User: The target is the TY-Chap central domain-containing protein from Myxococcota.

Target sequence: MTLFDDGREANIKSTIAMVEDVLHELGHEVAASRSEPSDGEQRAWQVEHGSATVRIGMGERGGVSNLRVVSTVMTLDPSAEVVALLRRLLELNRTTLRSAAFALEGDYVQIVAERPTLDLDRSEVLDLIRRIEKYADDLDDELVAQFGGKLGRI

Starting binder: MSAYEQALAIAKEALRLAEEGKLDEEDKERLGERAEKLYNETGIGSLLRLKELVEMNNISAIKAFVAKFKRKVERAQ

Reply: All structures and binding changes here come from a model's predictions for each variant, not from measurements.

User: Arg49, in the binder's third helix, forms a salt bridge with the target's Glu48, packs against Ser51 and hydrogen-bonds to Thr53. What happens to binding with R49K?

Reply: Predicted binding improves greatly, and this design becomes the current lead. Lys49 keeps the same interactions, so the contacts alone don't explain the gain. Its slimmer tip may fit more easily while preserving the positive charge.

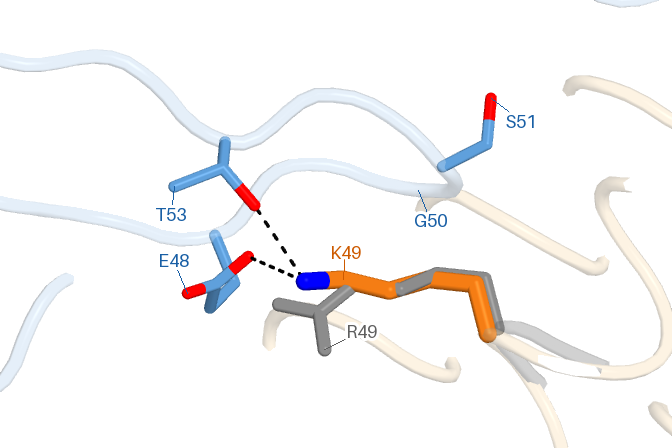
R49K beside the target's Glu48, Ser51 and Thr53, with the old side chain gray, the new one orange and target residues blue. Throughout, dashed lines are the polar contacts of just the one model drawn; the description keeps to bonds found in a majority of the models.

User: Ala64, in the binder's fourth helix, rests against the target's His49. Does A64Q do anything to binding?

Reply: Yes, it is predicted to weaken it sharply. Gln64 still touches His49 and adds a hydrogen bond to the target's Gly50 backbone, but the binder's Ala61 loses its contacts with Glu48 and Gly50. In this setting, the longer side chain may displace its neighbor.

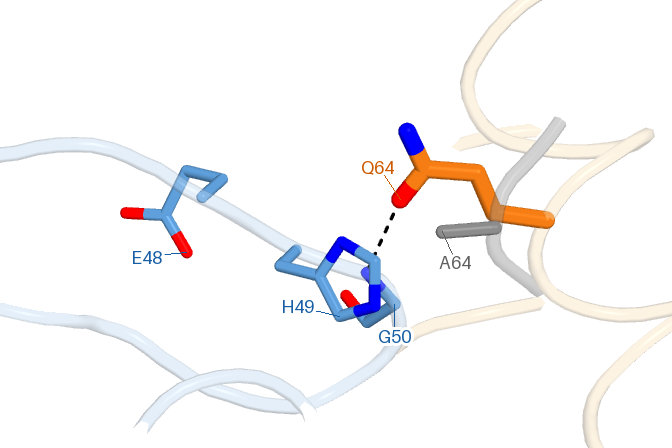
A64Q near the target's Glu48, His49 and Gly50.

User: Lys68, also in the binder's fourth helix, hydrogen-bonds to the target's Ser51 and Asp137 backbone and forms salt bridges with Asp137, Asp140 and Asp141. Would K68D loosen the grip?

Reply: Yes, the modelled grip loosens greatly, and no reliable binding arrangement emerges. Aspartate probably turns attraction to this acidic cluster into repulsion.

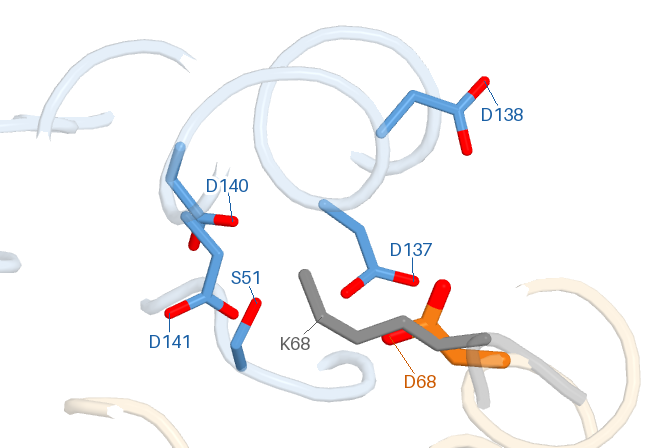
K68D with the target's Ser51, Asp137, Asp140 and Asp141.

User: Gly45, in the binder's third helix, makes a backbone hydrogen bond to the target's Asp141. Explain briefly how G45I changes binding.

Reply: It badly erodes predicted binding. Ile45 keeps that bond and adds packing against the target's Val144 and Leu151, so no lost contact explains the drop. A bulky side chain may crowd a spot where the binder needs to approach closely.

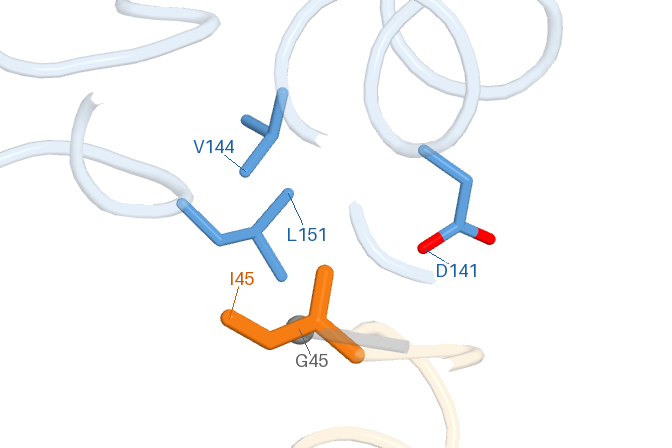
G45I beside the target's Asp141, Val144 and Leu151.

User: The binder's Leu53, further along that helix, packs against the target's Glu48. Say whether L53W raises binding.

Reply: It doesn't; computed binding falls steeply, and the model cannot place the binder with confidence. The large indole ring may not fit against this target strand.

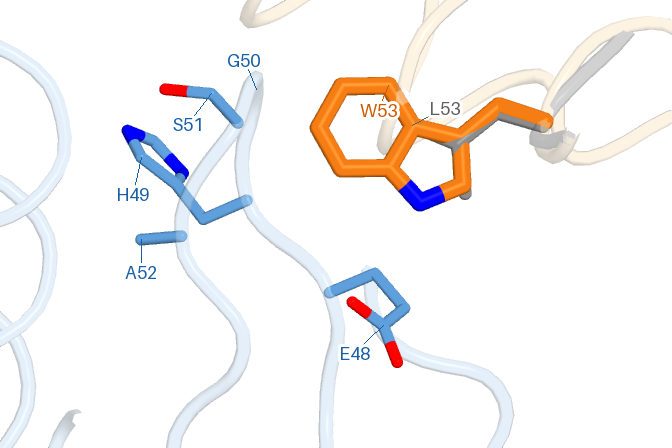
L53W overlaid on the lead's pose, near the target's Glu48, His49 and Ser51.

User: The binder's loop residue Ile44 grazes the target's Asp141, and Ala64 rests on His49. What happens with I44V/A64E?

Reply: Binding probably deteriorates a great deal, with no dependable pose. Glu64 could be repelled by the target's acidic surface, and valine shortens the loop side chain, but their effects can't be separated.

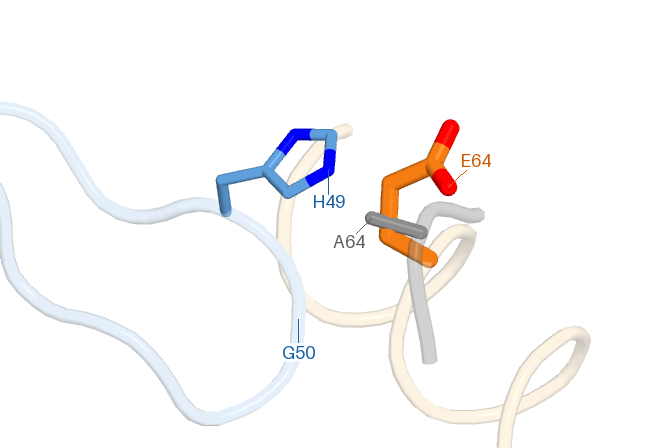
A64E beside the target's His49 and Gly50.

User: The binder's Phe69, in the fourth helix, has no steady target contact, while Ala64 touches the target's His49. Does A64Q/F69Y affect binding?

Reply: Yes, it strengthens predicted binding, and both substitutions enter the current lead. Gln64 packs against the target's His49 and Gly50 and hydrogen-bonds to Asp137, while Tyr69 hydrogen-bonds to Asp141. The binder's Met56 gains contact with Glu48 and its Lys72 with Asp141, although Gly45 and Ser46 lose their backbone bonds to Asp141.

Since A64Q alone fared badly, tyrosine's added hydroxyl plausibly makes the difference. Whether F69Y would help without Gln64 is unknown.

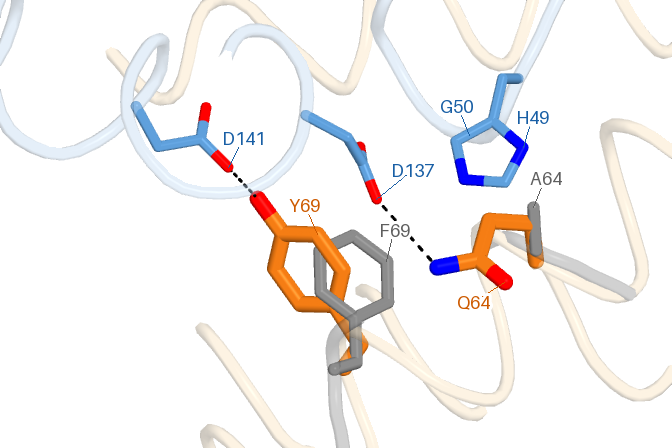
A64Q/F69Y with the target's His49, Gly50, Asp137 and Asp141.

User: The binder's Lys68 still bridges the target's Asp137, Asp140 and Asp141. Would a K68E variant lose grip?

Reply: Yes, its grip is expected to loosen severely, and its placement becomes uncertain. Glutamate is longer than aspartate but fares poorly too, which points to charge as the problem.

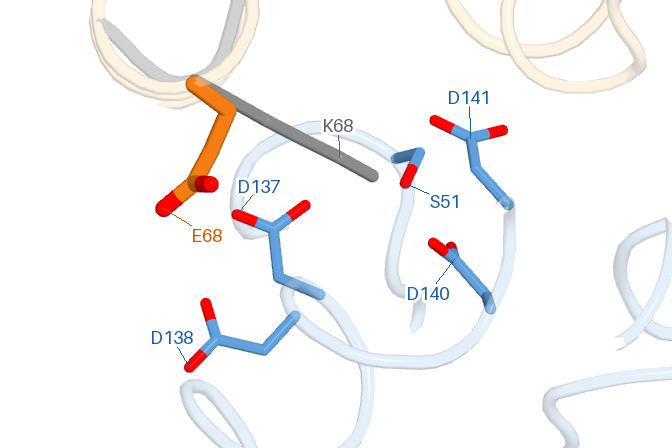
K68E overlaid on the lead's pose, facing the target's Asp137, Asp140 and Asp141.

User: In the current lead, the binder's Gly45 only brushes the target's Leu151. How does G45F change binding?

Reply: It erodes modelled binding heavily, leaving no trustworthy pose. As with isoleucine, there seems to be too little room, even though the neighboring target residues are hydrophobic.

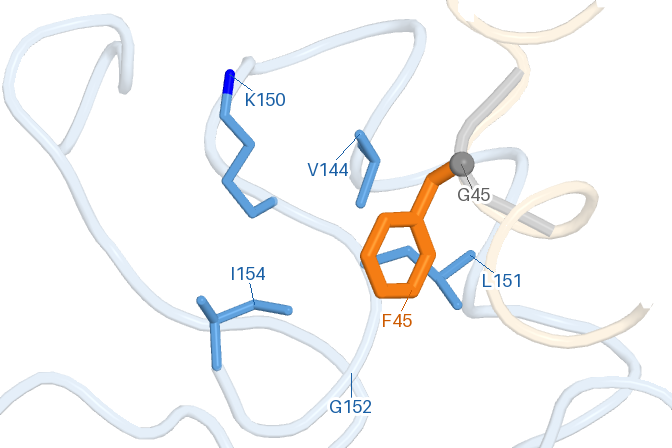
G45F overlaid on the lead's pose, near the target's Val144, Leu151 and Ile154.

User: Phe65, in the binder's fourth helix, lies against the target's Gly50. Say whether F65L raises binding.

Reply: It does in the prediction, making this the current lead. The binder shifts and Leu65 packs against the target's Ser51. The binder's Ile44 now touches Asp141, and Gly45 and Ser46 regain their backbone bonds to it. In exchange, Lys49 loses its packing on Ser51, and Leu53 and Met56 leave Glu48. The smaller hydrophobic side chain may let the start of the third helix settle against the target.

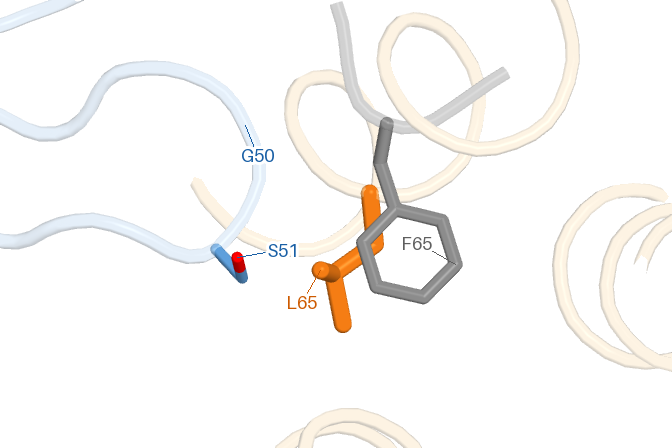
F65L beside the target's Gly50 and Ser51.

User: Ala3, in the binder's first helix, makes no lasting contact with the target. What happens with A3V?

Reply: Binding probably stays level, and the current lead is kept. Val3 makes no steady contact either, so it presumably sits too far away to matter.

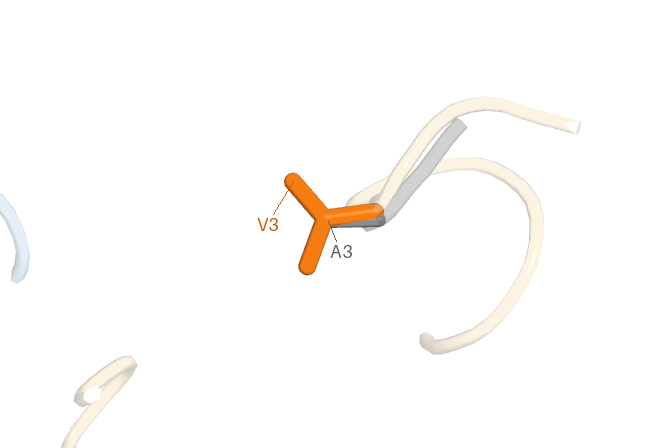
A3V, with no target residue close enough to draw.

User: The binder's Ser46 hydrogen-bonds to the target's Asp141 through backbone and side chain. Its Gln64 packs on Glu48, His49 and Gly50 and bonds to the Gly50 backbone. Does S46E/Q64E alter binding?

Reply: Yes, it greatly weakens predicted binding, and the model finds no convincing arrangement. Each substitution replaces a hydrogen-bond donor with a negative charge near an acidic target residue, so either or both could be responsible.

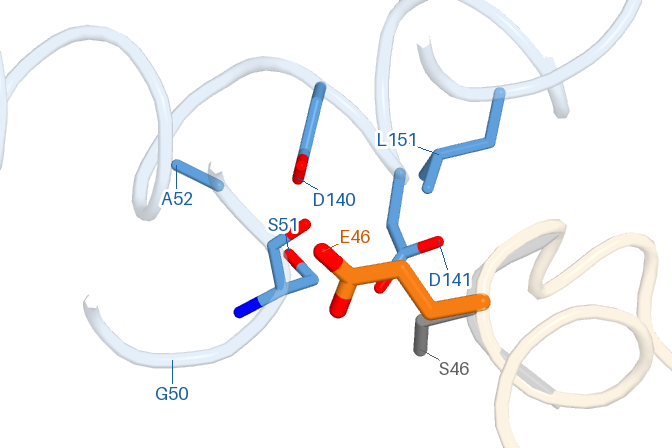
S46E overlaid on the lead's pose, near the target's Ser51, Asp140 and Asp141.

User: Would Q64R, replacing that same glutamine against the target's Glu48, His49 and Gly50, loosen the grip?

Reply: Yes, the computed grip loosens. Arg64 still packs on Glu48 and Gly50 but gives up His49 and the backbone bond, and forms no salt bridge. Elsewhere, the binder's Tyr4 gains a hydrogen bond to Glu142, while its Lys49 loses the one to Thr53. Fit against this turn seems to matter more than added positive charge.

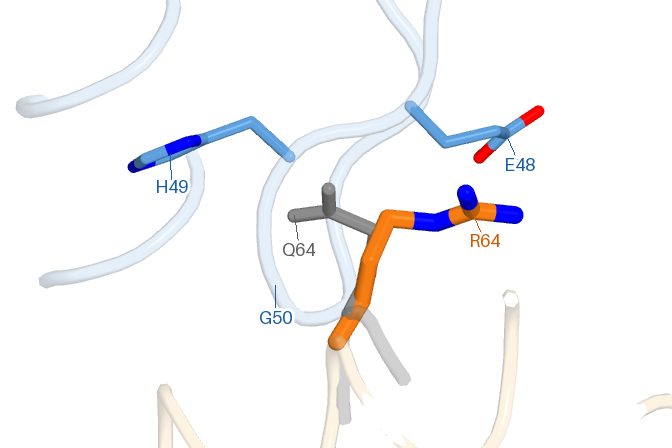
Q64R beside the target's Glu48, His49 and Gly50.

User: The binder's Lys49 now pairs with the target's Glu48, hydrogen-bonds to Thr53 and the Ser51 backbone, and touches Leu151. Explain how K49F changes binding.

Reply: Predicted binding erodes drastically, with no well-defined pose. Phenylalanine can supply neither the salt bridge nor the hydrogen bonds, and its ring may be too bulky here.

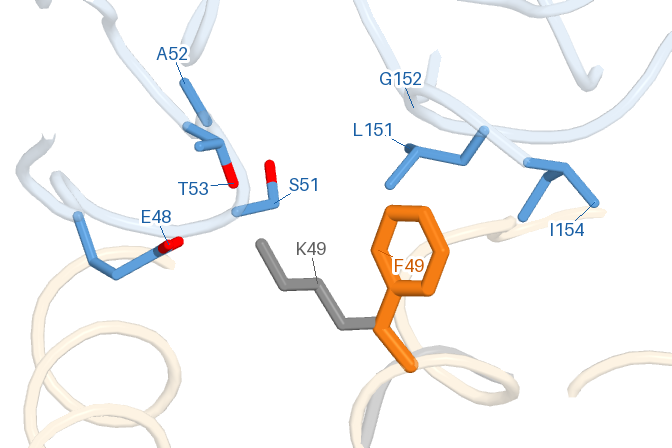
K49F overlaid on the lead's pose, among the target's Glu48, Ser51, Thr53 and Leu151.

User: The binder's Leu65 packs against the target's Ser51. Say whether L65A raises binding.

Reply: It doesn't; modelled binding is much lower. Ala65 scarcely reaches Gly50, and the binder shifts. Its Leu53 and Ala61 pick up Glu48 as Gln64 loses it, Ile44 leaves Asp141, and Lys49 trades its Ser51 hydrogen bond for packing. Alanine is probably too small to hold the position that leucine sets.

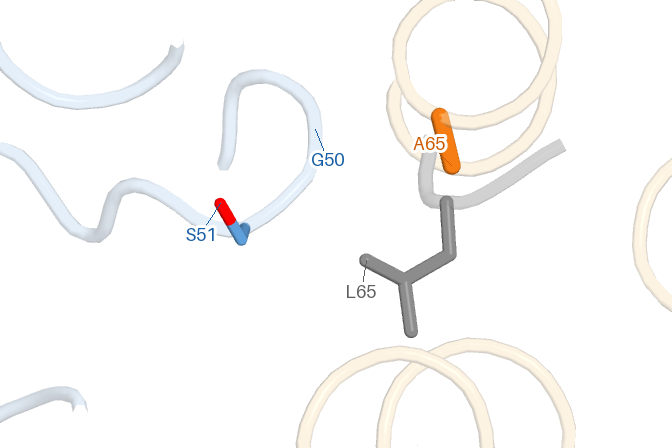
L65A near the target's Gly50 and Ser51.

User: What happens if that leucine against the target's Ser51 takes the substitution L65D?

Reply: Binding probably deteriorates severely, and no pose is credible. Aspartate likely sacrifices hydrophobic packing while burying a negative charge against an already acidic target.

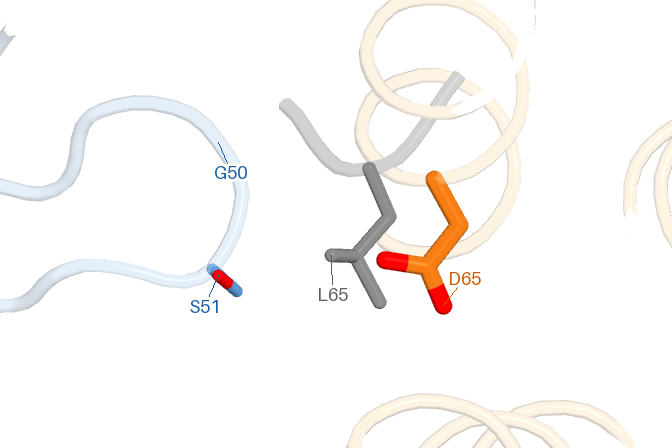
L65D near the target's Gly50 and Ser51.

User: The binder's Lys68 touches the target's Gly50, Ser51 and aspartate cluster. Its Lys72, a helical turn later, bonds to the Asp138 backbone and pairs with Glu142. Does K68R/K72N do anything to binding?

Reply: Yes, it is expected to weaken it greatly, leaving the placement unresolved. Arginine keeps the charge but may fit poorly, while asparagine loses both charge and reach. Neither can be blamed individually.

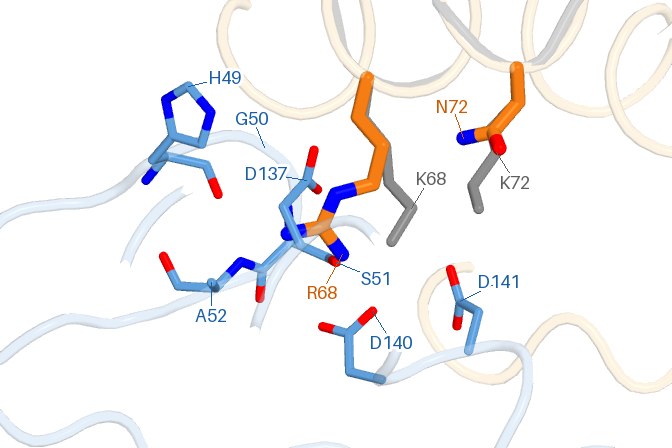
K68R/K72N overlaid on the lead's pose, with the target's Ser51, Asp137, Asp140 and Asp141.

User: The binder's Ile44 packs on the target's Asp141, and Ala3 has no steady contact. Would A3V/I44L lose grip?

Reply: Yes, the predicted grip loosens. Val3 stays clear and Leu44 still touches Asp141. However, the binder's Gln64 loses its packing on Glu48 and Gly50, Leu53 and Ala61 move onto Glu48, and Lys49 swaps its Ser51 hydrogen bond for packing. A3V alone was neutral, so leucine's different branching is the likelier cause.

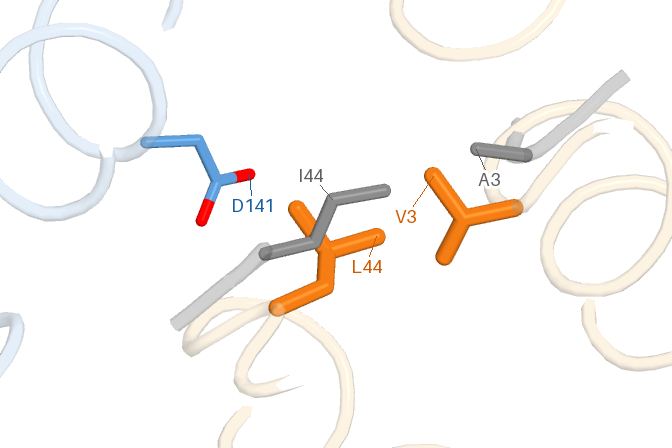
A3V/I44L, with the target's Asp141.

User: The binder's Lys49 engages the target's Glu48, Ser51, Thr53 and Leu151, and its Lys68 engages the aspartate cluster. How does K49R/K68E change binding?

Reply: It erodes computed binding sharply, and no reliable complex emerges. Glu68 probably repels the aspartates, and arginine was earlier less favorable than lysine at 49, so both may contribute.

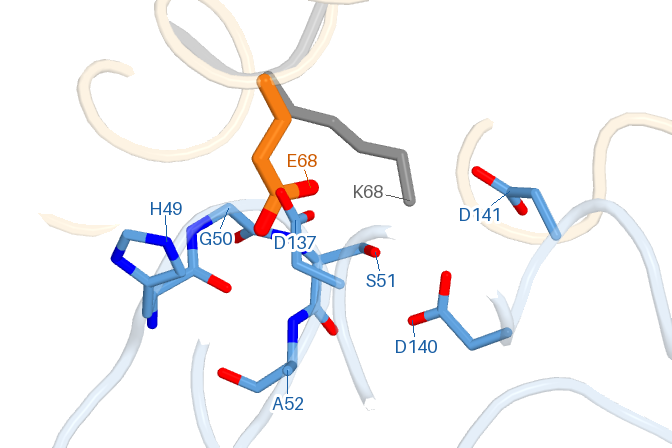
K68E overlaid on the lead's pose, near the target's Ser51, Asp137, Asp140 and Asp141.

User: Which design comes out best, and what does this target want from a binder?

Reply: The best carries R49K/A64Q/F65L/F69Y. It has a confidently modelled interface and is predicted to bind far better than the starting binder.

Final binder: MSAYEQALAIAKEALRLAEEGKLDEEDKERLGERAEKLYNETGIGSLLKLKELVEMNNISAIKQLVAKYKRKVERAQ

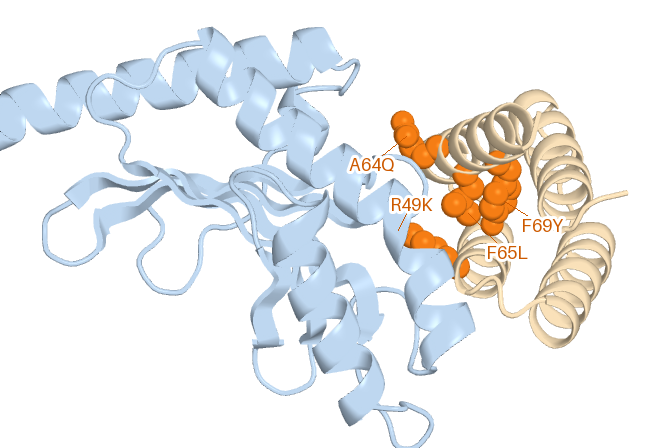
The whole final complex, with the target pale blue, the binder pale orange and the substituted side chains as orange spheres.

The predictions favor a binder whose third and fourth helices span two target features: the turn from Glu48 to Thr53 and the acidic helical stretch from Asp137 to Glu142. Lysine suits binder position 49, where it pairs with Glu48 and donates hydrogen bonds, and position 68, where it meets Asp137, Asp140 and Asp141. The binder's Arg71, Lys72 and Arg75 add salt bridges along that acidic stretch.

Close fit matters too. The predictions favor the binder's Ile44, Gly45 and Ser46 against Asp141, and a medium hydrophobic side chain, leucine, at 65. Glutamine at 64 helps only in designs that also carry Tyr69, although that tyrosine keeps no steady target contact in the final model.

They disfavor bulk at binder positions 45 and 53, an aromatic ring at 49, alanine at 65 and arginine at 64. Above all, avoid acidic side chains facing this site: every design that introduced one is predicted to bind far worse.